# Shaping a minibinder against a RelE/StbE toxin

A tryptophan on one of the target's helices is the landmark of this site, with other aromatic residues and several charged side chains around it. The target is a type II toxin-antitoxin system mRNA interferase toxin of the RelE/StbE family, from Verrucomicrobiota. Every structure and outcome here comes from computer prediction, with nothing measured in a laboratory.

Target sequence: MRVNYQYRAVEKFWRNFYKLSPEQKESIRRAWEIFKHDPFHPSLRSHEIHELSARAKHTIYSAVVEADLRVIFRIDDSWVTSLDVGTHKIYRQ

Starting binder, 66 residues: MNPELKRVEELARQGDLDAADKLLQKVSRRYGRMVEAGEEFEDIDPSDVMDMRLKLDALIEYYASQ

Modelled complex:
Amino acid sequence: MRVNYQYRAVEKFWRNFYKLSPEQKESIRRAWEIFKHDPFHPSLRSHEIHELSARAKHTIYSAVVEADLRVIFRIDDSWVTSLDVGTHKIYRQ
Amino acid sequence: MNPELKRVEELARQGDLDAADKLLQKVSRRYGRMVEAGEEFEDIDPSDVMDMRLKLDALIEYYASQ
């Protein structure tokens, strides 16, 4: 039975989203159309990051948007919260 | 819909994409801080922020490709 999720994002997600290139933002846009219907759609290759989950004491997932770009998220009841986005800060200071 | 998101939409319709973009960045980041703080949201549907951001980015990209 399918759960109807609600979607939100924290400031860290937005801050790093705005640092993305136009091409990366386009990839996020395409992934969002899939993610908002099923964050575990096979094309997203979503999986748990066990080290992050242990530290946060909450299950933390990673969705792969493209080879070097991923979104970190968690699920609380019906809420999907996007926590961060990036290629692990390859072009941040 | 939240009044600030309506303003973003109005600015975009008027062709003022820079102003729409700047306002939406402010709204999205403020909203993100509220999510981090565990604050309740009475005046905004959280998914509307992401939907508006992606619609505006598509519009900006379209005009950049002209």

The binder meets the target through its second and third helices. Each round makes one mutation in the best design so far and is compared with that design.

## Round 1: V35A

Q: What happens when V35A shortens a side chain in the binder's second helix?

A: Predicted affinity increases, and V35A is carried forward. Valine rests against the target's R8, while alanine touches both R8 and V10. The binder's F41 also comes to lie against the target's R8 and W79, although binder E36 loses a hydrogen bond to the backbone of target E11. The smaller residue may let this end of the helix settle closer.

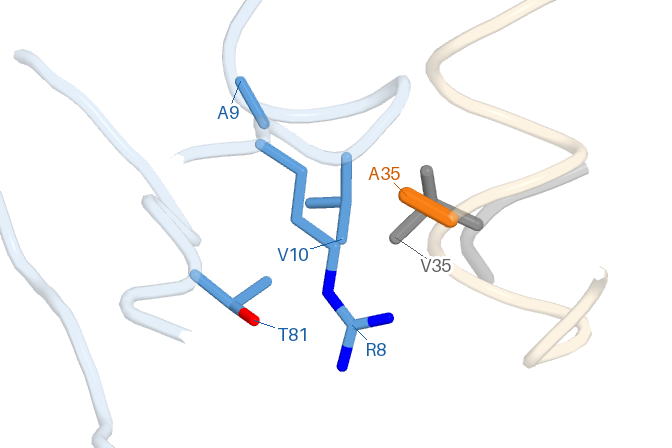
V35A beside the target's R8, A9, V10 and T81, with the old side chain in gray, the new one in orange and target residues in blue. Here and below, any dashes link polar atoms that lie close in one sampled model; the text follows the consensus of the predictions, so the two can differ.

## Round 2: M50A

Q: How does M50A, in the third helix, fare?

A: It comes out far behind in the prediction and is dropped. Methionine reaches the target's F13, W14 and W32. Alanine keeps both tryptophans but trades F13 for Y7. Farther away, binder Q25 loses the target's Y18, and binder S28 loses W14. In this design, shortening the side chain seems to disturb the fit well beyond its own position.

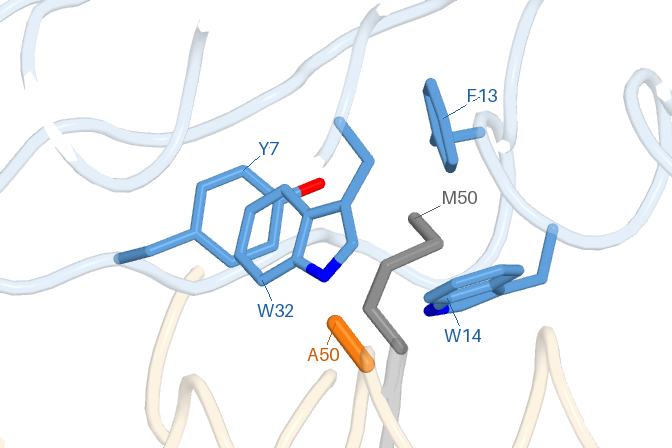
M50A with the target's Y7, F13, W14 and W32.

## Round 3: S28E

Q: What does S28E do in the second helix?

A: Predicted affinity decreases, so serine stays. Both residues touch the target's W14 and hydrogen-bond to Y18, and glutamate also leans on Y18. However, the backbone hydrogen bonds from binder position 28 to target W14 and from binder G32 to target E11 disappear. A longer, charged side chain may sit less comfortably beside these rings.

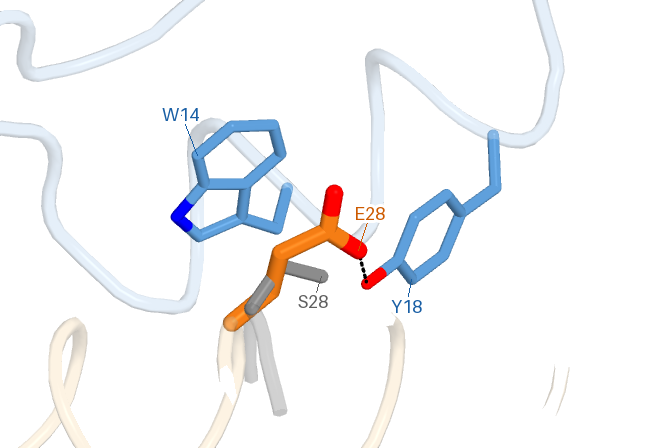
S28E with the target's W14 and Y18.

## Round 4: G32D

Q: What follows from G32D, one helical turn along?

A: The design falls far behind in the prediction, and glycine is retained. Glycine makes a backbone-to-backbone hydrogen bond with the target's E11. Aspartate loses it and forms a salt bridge with the target's R8, but also puts its negative charge near E11. The binder shifts, pulling its Q25 off target Y18 and its S28 off target W14.

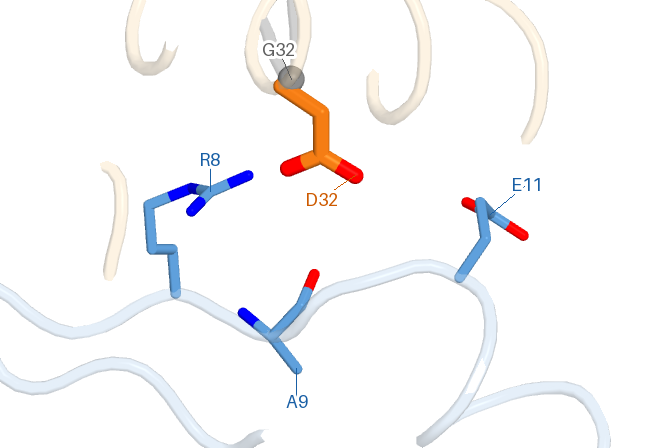
G32D with the target's R8, A9 and E11, the old binder laid onto the new pose.

## Round 5: G32I

Q: And G32I, an uncharged side chain at the same position?

A: Predicted affinity drops sharply, and the mutation is discarded. Isoleucine touches the target's E11, but the backbone hydrogen bond is gone, and binder Q25 and S28 lose the same partners as in round 4. Since acidic and hydrophobic replacements both fare badly, the likely problem is bulk where the helix runs close to the target.

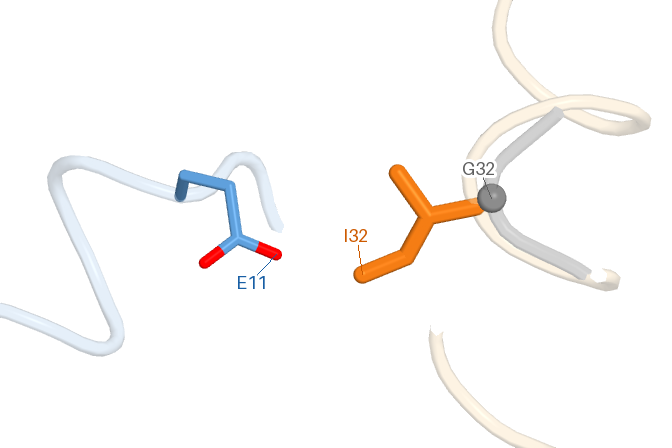
G32I with the target's E11, the old binder laid onto the new pose.

## Round 6: A58I

Q: Where does A58I, in the third helix, leave the design?

A: It ends up far behind in the prediction, so alanine remains. Either residue touches the target's R29. Elsewhere, binder S28 loses its backbone hydrogen bond to target W14, and the binder's own R29 leaves target R15. The branched side chain may nudge the binder away, though these contacts do not fully explain so large a loss.

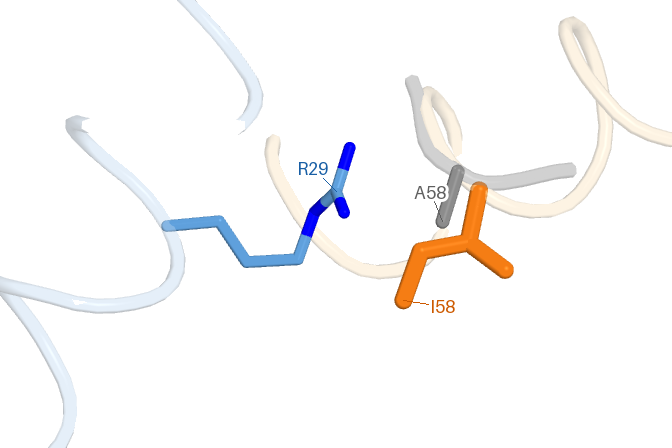
A58I with the target's R29.

## Round 7: A35T

Q: What changes with A35T, which puts a small polar residue in the second helix?

A: Predicted affinity is about the same, and alanine is kept. Threonine adds the target's A9 to alanine's contacts with R8 and V10. Binder E36 regains its hydrogen bond to the backbone of target E11, while binder F41 loses target R8. Threonine is about as large as valine, so size alone probably does not account for round 1.

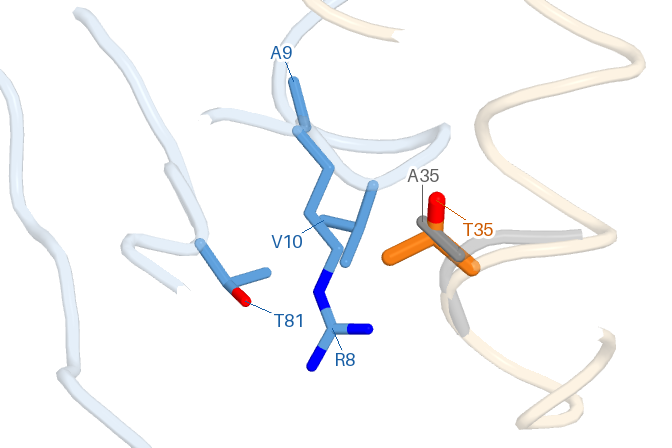
A35T with the target's R8, A9, V10 and T81.

## Round 8: R53L

Q: What is the effect of R53L in the third helix?

A: It comes out ahead in the prediction and joins V35A in the best design so far. Arginine stretches across the target's W14, F17 and Y18, whereas leucine touches only W14. Binder S28 now rests against target Y18, and binder S47 gains contact with target Y7, including a hydrogen bond to its backbone. The backbone hydrogen bonds of binder S28 and G32 are lost, so neither appears essential. A compact hydrophobic residue plausibly suits this aromatic patch better than a long, charged one that costs more to remove from water.

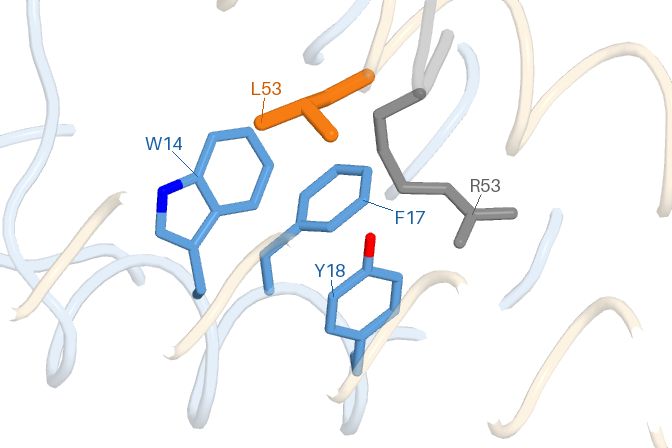
R53L with the target's W14, F17 and Y18.

## Round 9: F41Y

Q: What about F41Y, in the loop between the second and third helices?

A: The prediction hardly moves, and phenylalanine stays. In the best design so far, F41 has no consistent contact with the target, and tyrosine only grazes the target's R8. The added hydroxyl seems to find little to do at this edge.

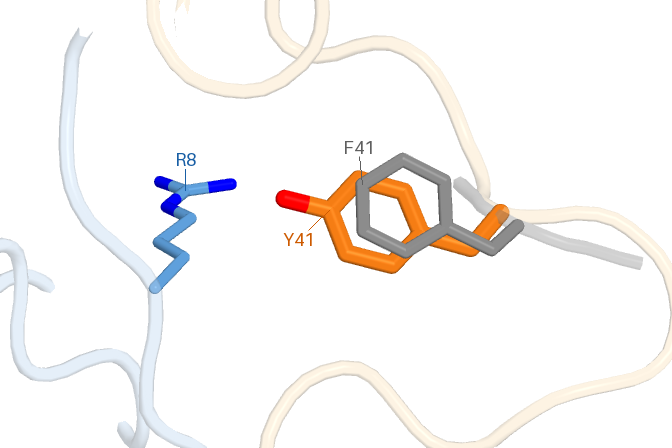
F41Y with the target's R8.

## Round 10: R29K

Q: How does R29K, in the binder's second helix, compare?

A: It comes out level in the prediction and is not adopted. Lysine lies against the target's E11 and R15 as arginine does, but lacks arginine's salt bridge to E11. That bridge may add little as long as a positive side chain remains nearby.

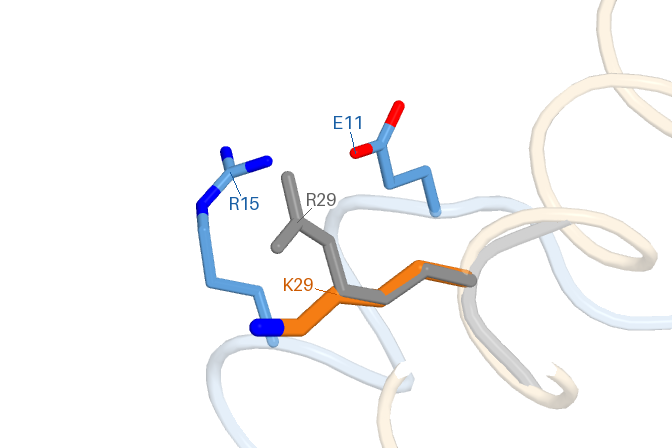
The binder's R29K with the target's E11 and R15.

## Round 11: D57L

Q: What happens with D57L, which replaces an acid in the third helix?

A: Predicted affinity decreases steeply, so aspartate is retained. Aspartate touches the target's F17 and K25 and forms salt bridges with its K25 and R29. Leucine keeps only F17, and binder E61 loses contact with target P22. A nonpolar side chain probably leaves those basic residues short of a polar partner.

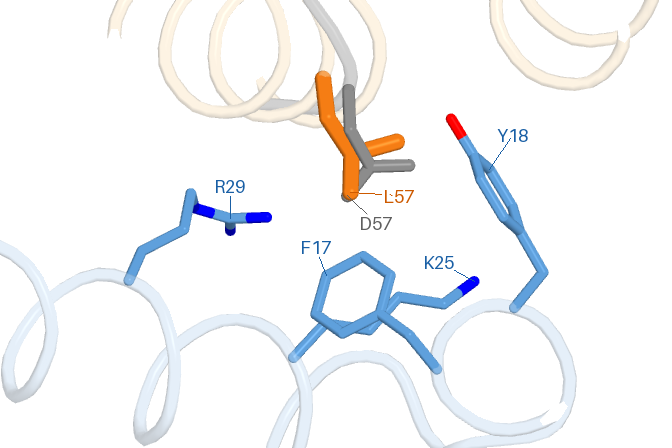
D57L with the target's F17, Y18, K25 and R29.

## Round 12: P46V

Q: What does P46V do near the start of the third helix?

A: The design comes out behind in the prediction, and proline stays. Proline rests on the target's W79, while valine meets Y7, R8, W14 and W32 as the binder changes position. Binder D21 and Q25 gain hydrogen bonds to target Y18, but binder S28 loses Y18 and binder S47 loses its hydrogen bond to target Y7. Proline's rigid ring may help hold the earlier arrangement.

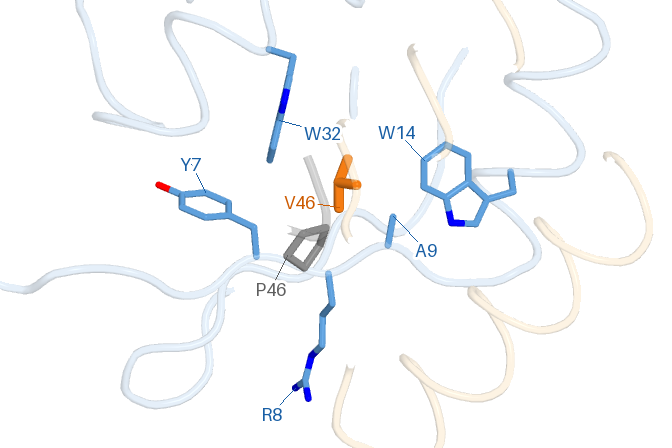
P46V with the target's Y7, R8, A9, W14 and W32, the old binder laid onto the new pose.

## Round 13: M50A

Q: How does M50A fare now that the binder carries R53L?

A: Predicted affinity is essentially unchanged, and methionine is kept. Here it touches the target's R8, A9, W14 and W32, and alanine holds on to both tryptophans without disturbing contacts elsewhere. R53L is the only sequence difference from round 2, so leucine appears to make the interface less dependent on methionine. A mutation's cost can depend on its neighbors.

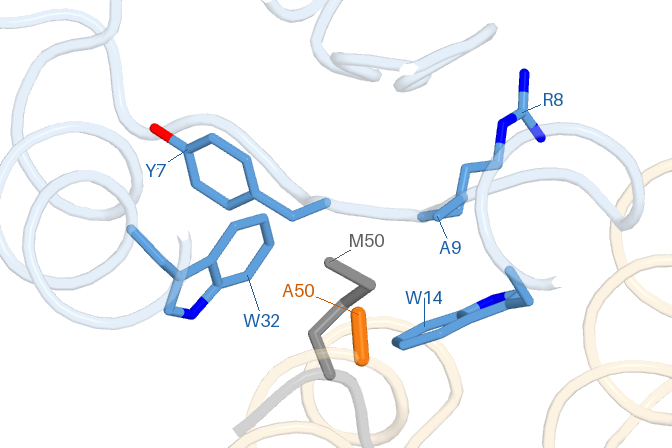
M50A with the target's Y7, R8, A9, W14 and W32.

## Round 14: D57N

Q: What comes of D57N, which turns the third helix's aspartate into its amide?

A: The two designs are about even in the prediction, and aspartate remains. Asparagine gives up the salt bridges but still touches the target's F17 and hydrogen-bonds to the target's R29. Set beside D57L, this suggests that the position needs a polar partner for the basic patch more than it needs a full charge.

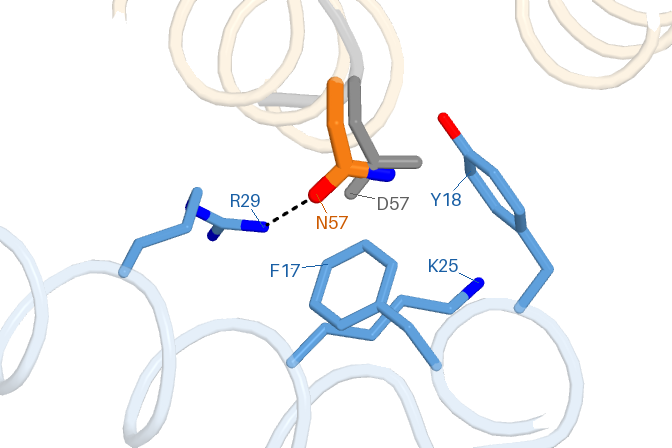
D57N with the target's F17, Y18, K25 and R29.

## Round 15: R33K

Q: What is the result of R33K in the second helix?

A: Predicted affinity holds steady, so arginine stays. Lysine still touches the target's E11 but loses the salt bridge. As in round 10, one bridge seems dispensable, perhaps because the binder's other arginine is still there to pair with E11.

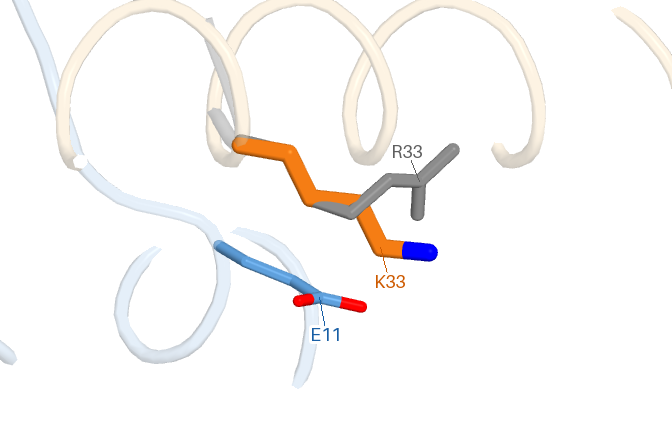
R33K with the target's E11.

## Round 16: E36Q

Q: And E36Q, which removes a charge from the second helix?

A: It makes no clear difference to predicted affinity and is not carried forward. Both residues touch the target's V10. Glutamine removes a negative charge close to the target's E11 but also loses the hydrogen bond to that residue's backbone. The two effects may cancel.

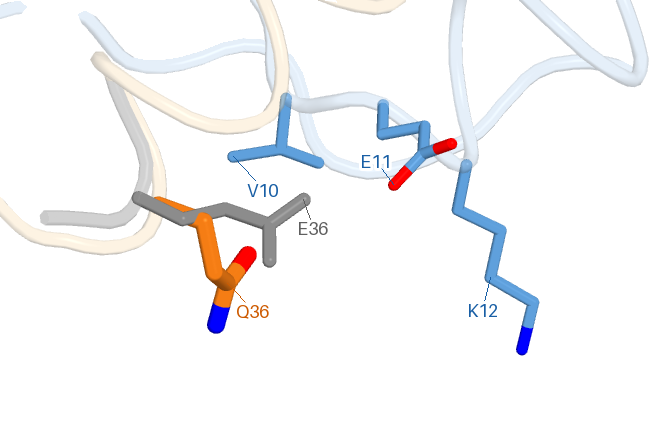
E36Q with the target's V10, E11 and K12.

## The final design

The best design overall is V35A+R53L. It comes out far ahead of the starting binder in the prediction, and its interface is modelled with confidence.

Final sequence: MNPELKRVEELARQGDLDAADKLLQKVSRRYGRMAEAGEEFEDIDPSDVMDMLLKLDALIEYYASQ

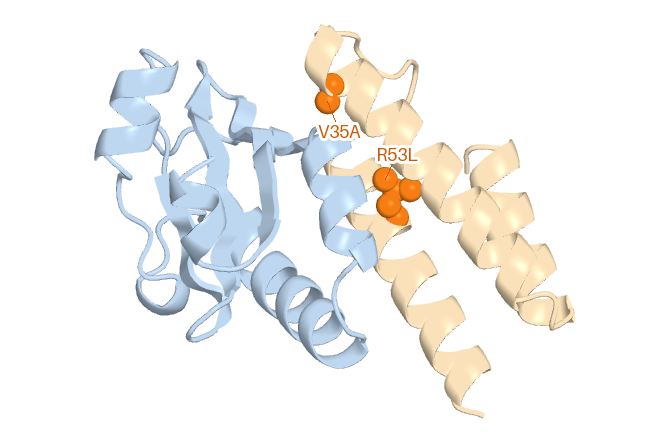
The final complex, with the target in pale blue, the binder in pale orange and the side chains that differ from the start as orange spheres.

## What this target wants from a binder

The predictions favor hydrophobic cover for the target's W14, F17 and W32, supplied by binder M50, L53 and L54. Leucine is preferred to arginine at 53, and with it in place, alanine is tolerated at 50. Binder Q25 and S28 meet the target's Y18, while P46 and S47 hold the edge formed by the target's W79 and Y7.

They also favor small residues where the binder comes close: serine at 28, glycine at 32, alanine or threonine at 35 and alanine at 58.

Around this core, they favor polar partners for the target's charges. Binder position 57 takes aspartate or asparagine beside the target's K25 and R29, where binder E61 also forms salt bridges, and binder D51 pairs with target K36. Binder positions 29 and 33 face the target's E11, and either accepts lysine in place of arginine, though the two swaps are not tested together.

The changes to avoid, according to the predictions, are added bulk at 32 or 58, glutamate at 28, leucine at 57 and valine at 46. Extra contacts alone are a poor guide, because a side chain that touches more of the target can still worsen the modelled fit of the whole binder.